Mutating a minibinder against bacterial single-stranded DNA-binding protein

The binder covers a largely hydrophobic patch of beta strands on bacterial single-stranded DNA-binding protein, bordered by charged residues and a neighbouring helix. The starting design is an 85-residue minibinder with three helices. All structures and outcomes here are computed predictions, and real binding may differ.

Target sequence: MDLNKVMLIGRSTNTLQVKTIESTQSSVVNFTLATNRKYKNKDGNILEDAEYHRCVAYGNTAEILGKYLTKGKKIYLEGRLRTRKWQDSEGHDRFSTEIIVDNFIFLDSKVATTDEVELESGGFDFDDEIPF

Starting binder sequence: GYSEEEKQLAAGFYIADRPGESPEEKIRRFRRSIREYRRVIRYLRRQLRENGSLSEDDREGIREMIRVLRLLIRLNRMAIRRLRQ

The two are predicted to dock like this:
């Protein structure tokens, strides 16, 4: 059994625009997630490296991301890699590897930034408040 | 109406629906996700113990991922409980 899974924590680099795929009437968003890494070289200097990940989401995932994900917002996402072939203006084949988003959690929210999530049964109806 | 914090929680967690999936099939899928998240946590904890090449920045990223995976497990467990009611 093959596995194709990506799990990232990073920040969106741009504001999202939800578009509709005319043929399917499904929503889509494209955005770039940045992940930063600091490391020390052999000379003791601290270097910073940024990696930029092309992300795509469809349907309800796209609608929710388009509504709430803004530039600089911290997010956990998971999904799968997909490589898409396209041609540039000169006719040359180009390849883009994209992450197709399956699930996500916003990490800048008060709930997501604490070490605990308080899920009380008393005055809180969880079925009405969390999409599944 | 929902509070702003409740709206952020609802917007911050999404598990993709699958057309025609029964409640029992959803429960099985959520249980598989929980098992997968636990396996990844075990792997990440091993990396923290054994990988001497990790920078402190890498270690903090790994600790944050473990916290997120624990949250995902909790949310999947709650989704299962709701479906069994």
């Amino acid at each position: 059994m093959d596995l194709n899974k990506v799990m990232l924590i990073g920040r969106s680099t741009n504001t999202l625009q939800v578009k509709t795929i005319e043929s399917t009437q499904s929503s889509v968003v494209n955005f770039t997630l940045a992940t930063n890494r600091k490391y020390k070289n052999k000379d003791g200097n601290i270097l910073e490296d940024a990696e930029y990940h092309r992300c795509v989401a469809y349907g309800n995932t796209a609608e929710i991301l388009g509504k709430y994900l803004t530039k600089g917002k911290k997010i956990y996402l998971e999904g799968r890699l997909r490589t898409r072939k396209w041609q540039d203006s000169e006719g040359h084949d180009r390849f883009s590897t994209e992450i197709i988003v399956d699930n996500f959690i916003f990490l800048d929210s008060k709930v997501a930034t604490t070490d605990e999530v308080e899920l009380e049964s008393g005055g809180f109806d969880f079925d009405d408040e969390i999409p599944f | 109406g929902y509070s702003e914090e409740e709206k952020q929680l609802a917007a911050g967690f999404y598990i993709a629906d699958r057309p025609g999936e029964s409640p029992e099939e959803k429960i099985r899928r959520f249980r598989r996700s929980i098992r997968e998240y636990r396996r990844v946590i075990r792997y990440l904890r091993r990396q923290l113990r054994e990988n001497g090449s990790l920078s402190e920045d890498d270690r903090e990223g790994i600790r944050e991922m473990i916290r997120v995976l624990r949250l995902l497990i909790r949310l999947n467990r709650m989704a299962i409980r709701r479906l069994r009611q």

Each design mutates the best design so far, initially the starting binder, and is compared with it.

1. Problem: How would you characterise the impact of N76->Y, in the binder's third helix, on the bound state? Solution: Its predicted stability is about the same. N76 has no steady contact, whereas tyrosine reaches far enough to hydrogen-bond to target N103. The pose shifts, bringing binder I15 and A16 against target N103 and D102 but parting binder M78 from target L119. The added contacts bring no clear benefit, and the mutation is dropped.

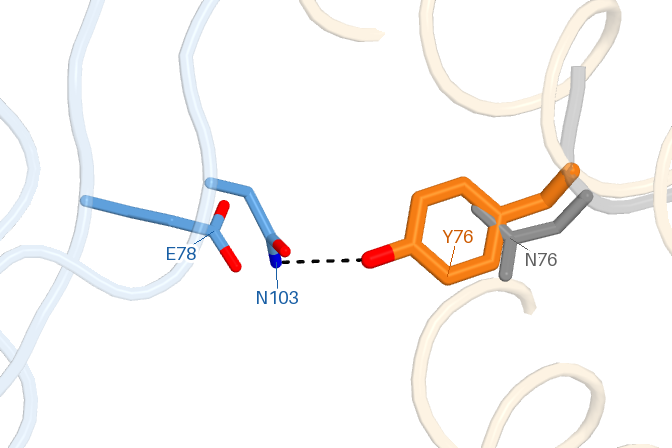
N76->Y is shown near target E78 and N103, with the old side chain gray, the new one orange and target residues blue. Each close-up shows one of several predicted models, with close polar atoms joined by dashes; the description keeps to bonds found in a majority of the models.

2. Problem: Quick check on F13->M, in the first helix: gain, loss, or wash? Solution: A predicted wash. The phenylalanine ring rests against target I105, while the more flexible methionine finds no steady partner. The binder shifts and M78 again leaves target L119. Neither contact seems essential at this stage, and F13 stays.

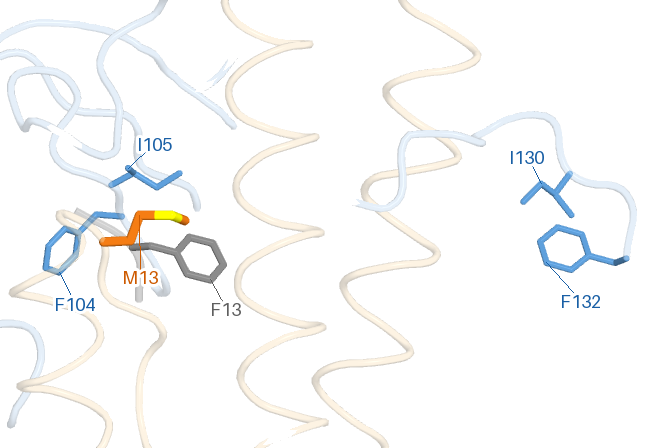
F13->M is shown with target F104, I105, I130 and F132.

3. Problem: Is the G12->L variant, in the first helix, worth synthesizing if my goal is tighter binding? Solution: Probably not; predicted binding looks unchanged. The backbone of G12 hydrogen-bonds to that of target F106. With leucine the binder moves, losing this bond and the contact between its M78 and target L119. Leucine generally suits a helix better than glycine, which might compensate, but the mutation is not adopted here.

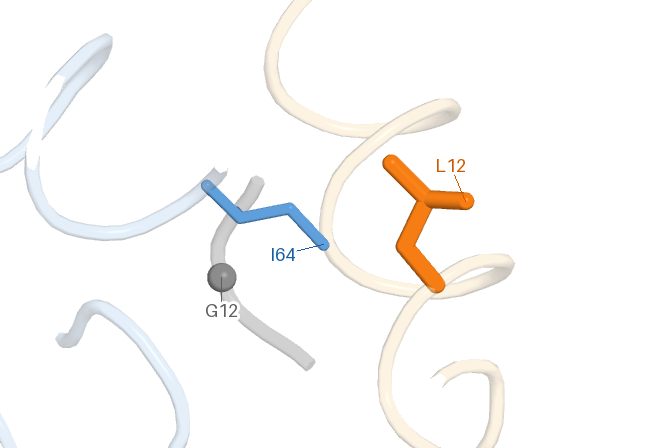
G12->L is shown near target I64, with the old binder laid onto the new pose.

4. Problem: Is binding to the target diminished in the R74->E/L75->M variant, in the third helix? Solution: Yes, predicted binding is diminished. R74 lies against target L119, and glutamate instead puts a negative charge near target E120. Position 75 has no steady contact with either side chain, and binder M78 loses target L119 as the pose changes. Repulsion is a plausible cause, though the paired mutations cannot be separated. Both are discarded.

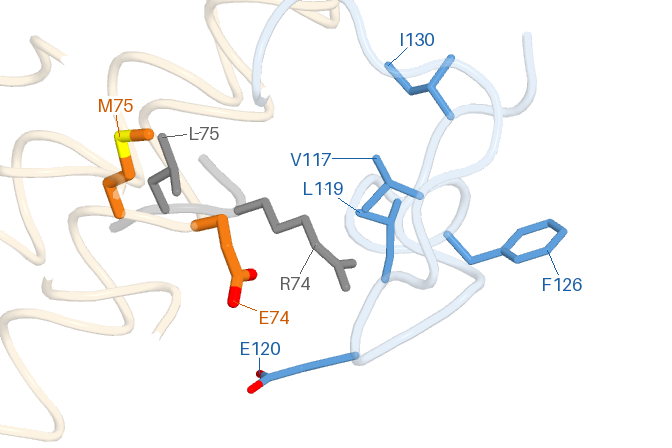
R74->E/L75->M is shown with target V117, L119, E120, F126 and I130.

5. Problem: Does D58->Y, in the third helix, compromise recognition of the target? Solution: No, recognition is expected to be about the same. D58 forms a salt bridge with target R37; uncharged tyrosine makes no lasting contact, and the pose shifts. The bridge apparently contributes little, as is common for charge pairs exposed to water. D58 remains.

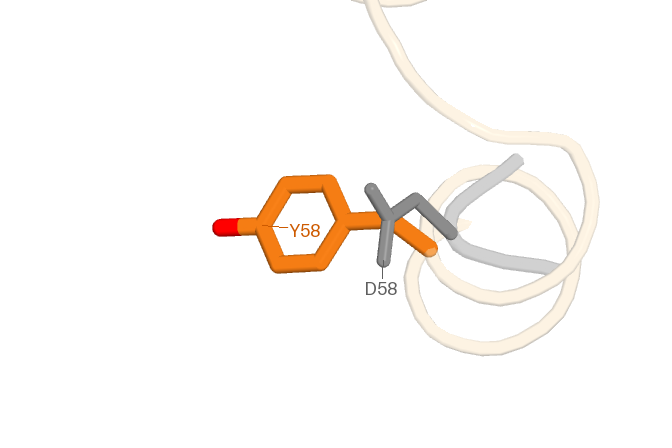
D58->Y is shown with the old binder laid onto the new pose and no target residue close enough to draw.

6. Problem: How does E64->Q/R74->Q, in the third helix, affect the bound state? Solution: The modelled bound state is about as stable as before. Q64 keeps glutamate's packing on target I9 but gives up its salt bridge with target K74. Binder position 74 moves from target L119 to E120, now without a charge to repel it. In the altered pose, binder E5 gains target N60 and I64, and A11 gains a backbone bond to target V111, while binder V68 and M78 lose their contacts with target L107 and L119. Gains may offset losses, and neither mutation is kept.

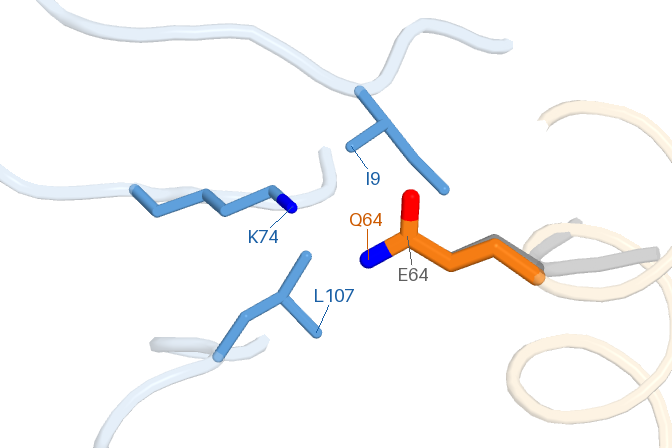
E64->Q is shown with target I9, K74 and L107.

7. Problem: Is E4->Y, in the first helix, a gain, a loss, or a wash? Solution: A predicted gain. E4 has no steady partner, but tyrosine packs against F126 in the target's C-terminal tail. As the pose adjusts, binder Y2 meets target I130, and binder K7 lies against target F126 and forms a salt bridge with D127. Binder V68 and M78 let go of target L107 and L119. An aromatic ring plausibly suits this acidic, phenylalanine-rich tail better than another negative charge. This becomes the best design so far.

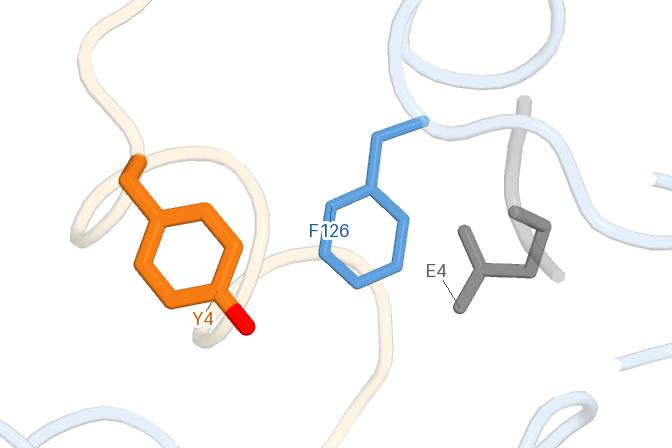
E4->Y is shown near target F126, with the old binder laid onto the new pose.

8. Problem: For tighter binding, is F13->I, in the first helix, worth making? Solution: No, it is predicted to bind worse. F13 now touches target I105, V111 and F126, and the shorter, branched isoleucine keeps only I105. The pose changes, and binder Y2, Y4 and K7 lose packing on the tail. Methionine was tolerated before E4->Y, so the ring may matter more with the tail alongside, or isoleucine may simply suit the helix less well. F13 stays.

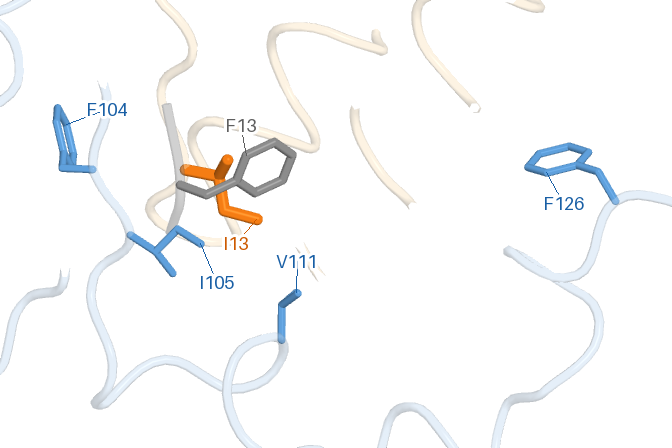
F13->I is shown with target F104, I105, V111 and F126.

9. Problem: Is binding diminished by E5->L, in the first helix? Solution: No, it is computed to be about the same. A hydrogen bond to target N60 gives way to hydrophobic contact with target I64, perhaps an even exchange. Binder Y2, Y4 and K7 lose their packing on the tail here too, so that loss alone need not weaken a design. E5 is retained.

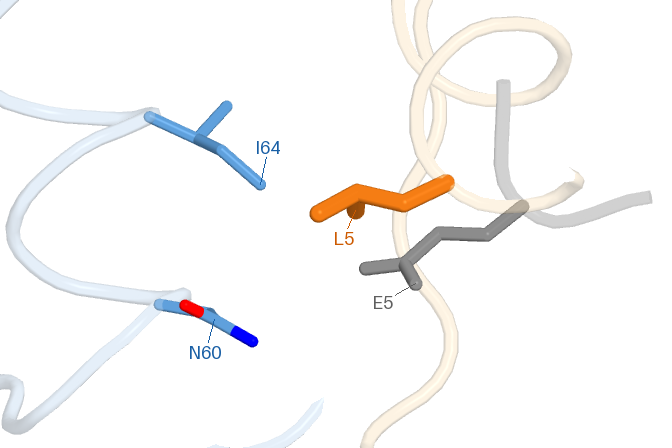
E5->L is shown with target N60 and I64.

10. Problem: Does E64->F, in the third helix, compromise recognition? Solution: Yes, predicted recognition is severely compromised. E64 lies against target I9 and pairs with target K74. With phenylalanine, no reliable bound arrangement emerges, so there are no new contacts to interpret. Glutamine also lost the salt bridge and was tolerated alongside R74->Q, which suggests that the ring's bulk or lack of polarity is the trouble. The mutation is discarded.

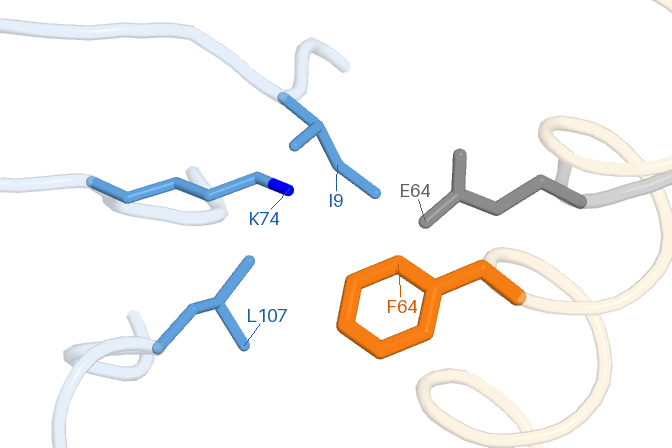
E64->F is shown with target I9, K74 and L107.

11. Problem: What does L71->F, in the third helix, do to the bound state? Solution: It is predicted to destabilise it. Leucine fits against target I105, V111 and A112, whereas phenylalanine misses V111. The shifted pose returns binder V68 to target L107 but loses the tail packing of binder Y2, Y4 and K7. The larger, flatter ring probably fits this spot less well, and L71 stays.

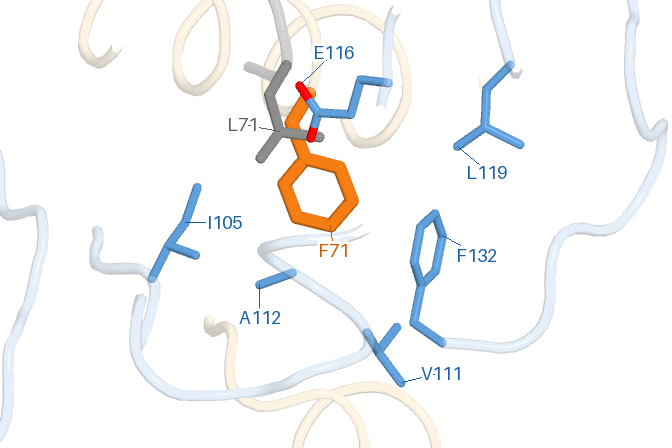
L71->F is shown with target I105, V111, A112, E116, L119 and F132.

12. Problem: Gain, loss, or wash for S3->T, in the loop before the first helix? Solution: A computed gain. Neither serine nor threonine touches the target steadily, so the contacts do not explain it. Both can cap the start of a helix, and the extra methyl group may influence the local shape. The best design so far now carries S3->T/E4->Y.

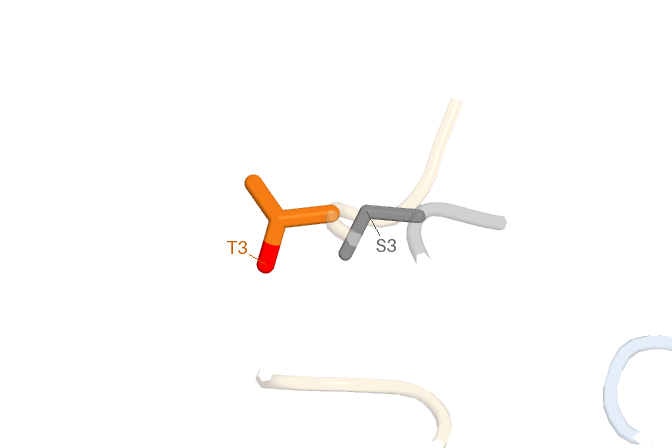
S3->T is shown with no target residue close enough to draw.

13. Problem: Is E6->D, in the first helix, worth synthesizing for tighter binding? Solution: No, the prediction is weaker binding. E6 only grazes target F132, and the shorter aspartate has no steady contact. Binder Y2 loses target I130 and F132, and Y4 loses F126. Since the charge is unchanged, shorter reach or aspartate's poorer helix-forming tendency may be responsible. E6 stays.

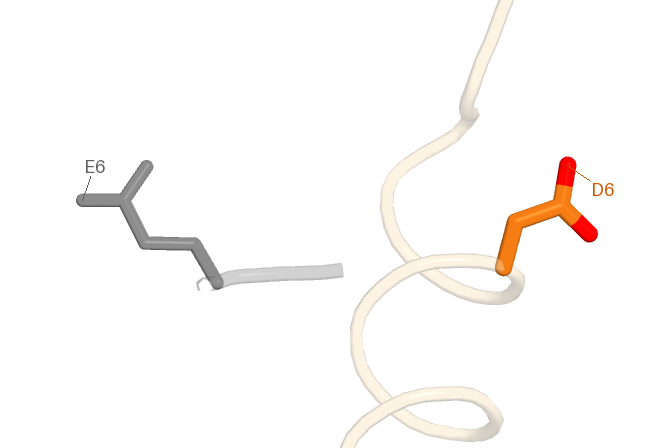
E6->D is shown with the old binder laid onto the new pose and no target residue close enough to draw.

14. Problem: Is binding diminished in G12->L/V40->T, in the first and second helices? Solution: No; predicted binding is enhanced. Position 12 trades its backbone bond with target F106 for a slight touch on N103, and the more polar T40 only brushes target M7, where valine packed. In the new pose, binder Y4 and Q8 hydrogen-bond to the backbone of target F106, and Q8 rests on I105. These bonds may outweigh the lost contacts of binder Y2, Y4 and E5 with target F132, F126 and N60. G12->L alone was neutral in a different background, so neither mutation can take sole credit. Both are carried forward.

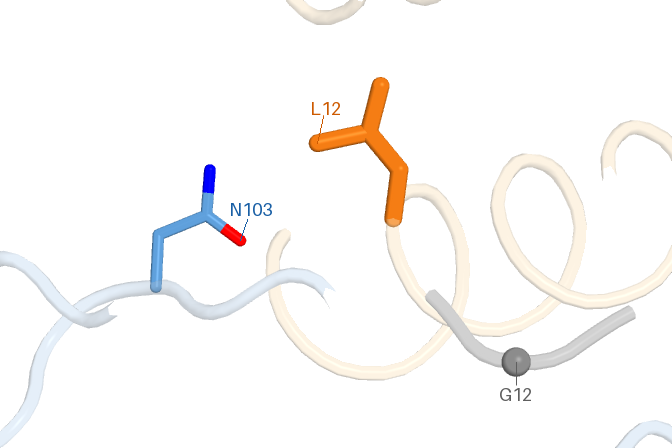
G12->L is shown near target N103, with the old binder laid onto the new pose.

15. Problem: Does K7->E/Q8->E, in the first helix, compromise recognition? Solution: Yes, modelled recognition suffers. Position 7 leaves target F126 and F132 for Y68. Position 8 gives up target I105 and the backbone bond to F106, instead packing on F106 and forming a salt bridge with K73. The binder shifts: its R38 and V68 gain target F126 and I9, but its Y4 and Y14 lose hydrogen bonds to target F106 and N60. Glutamate cannot donate a hydrogen bond as glutamine does, and the acidic tail may disfavor added negative charge. The effects are not separable, and neither mutation is kept.

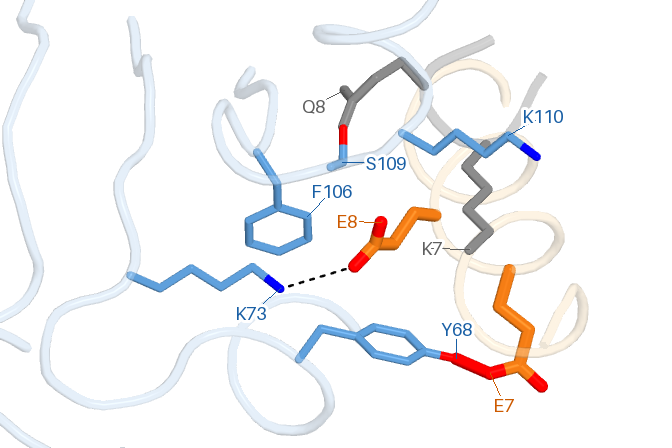
K7->E/Q8->E is shown with target Y68, K73, F106, S109 and K110, the old binder laid onto the new pose.

16. Problem: How would you characterise the impact of Y37->W, in the second helix, on the bound state? Solution: The modelled bound state is destabilised. Tryptophan preserves the hydrogen bond to target E78 but not tyrosine's packing against it. Binder L69 and L71 gain target M7 and I105, while binder I15 loses target N103. The bigger ring probably nudges the binder into a poorer fit, and Y37 stays.

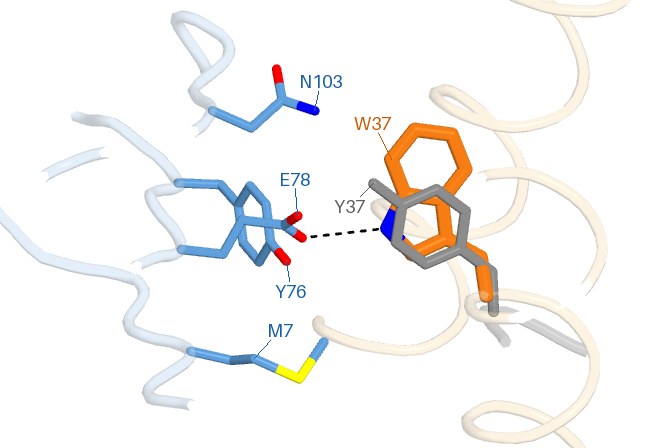
Y37->W is shown with target M7, Y76, E78 and N103.

The best design overall is design 14, carrying S3->T/E4->Y/G12->L/V40->T. It is predicted to bind far better than the starting binder, with a confidently modelled interface.

Final binder sequence: GYTYEEKQLAALFYIADRPGESPEEKIRRFRRSIREYRRTIRYLRRQLRENGSLSEDDREGIREMIRVLRLLIRLNRMAIRRLRQ

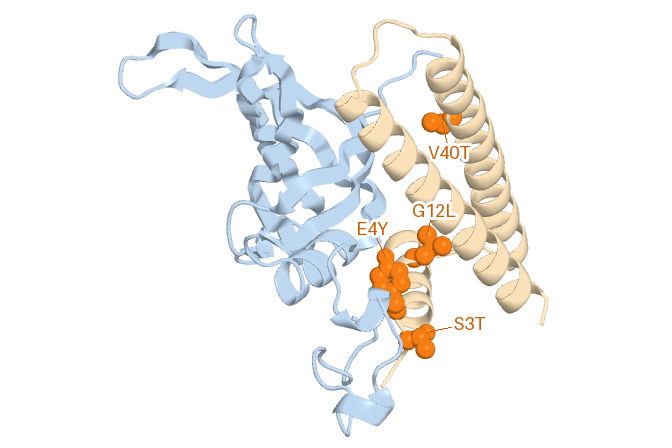
The whole final complex is shown with the target pale blue, the binder pale orange and the mutated side chains as orange spheres.

Against this target, the predictions favor hydrophobic cover for the strands: binder M65, V68 and L72 lie across target M7, I9, Y76, I105 and L107. Around them, binder Y37 hydrogen-bonds to target E78, D57 bonds to the backbone of target K38, and E64 pairs with target K74, though a similarly sized polar residue seems tolerable at binder position 64.

In the first helix, they favor hydrogen-bond donors, Y4 and Q8, facing the backbone of target F106. Binder Y14 and I15 supply bulk against the target's helix and its N103 and F104, while binder K7 and A10 meet the tail. Tail contacts come and go, so they are the less certain guide.

The predictions disfavor larger rings at binder positions 37 and 71 and especially a ring at 64. They also count against isoleucine at 13, aspartate at 6 and, less certainly because those mutations came in pairs, glutamate at 7, 8 or 74.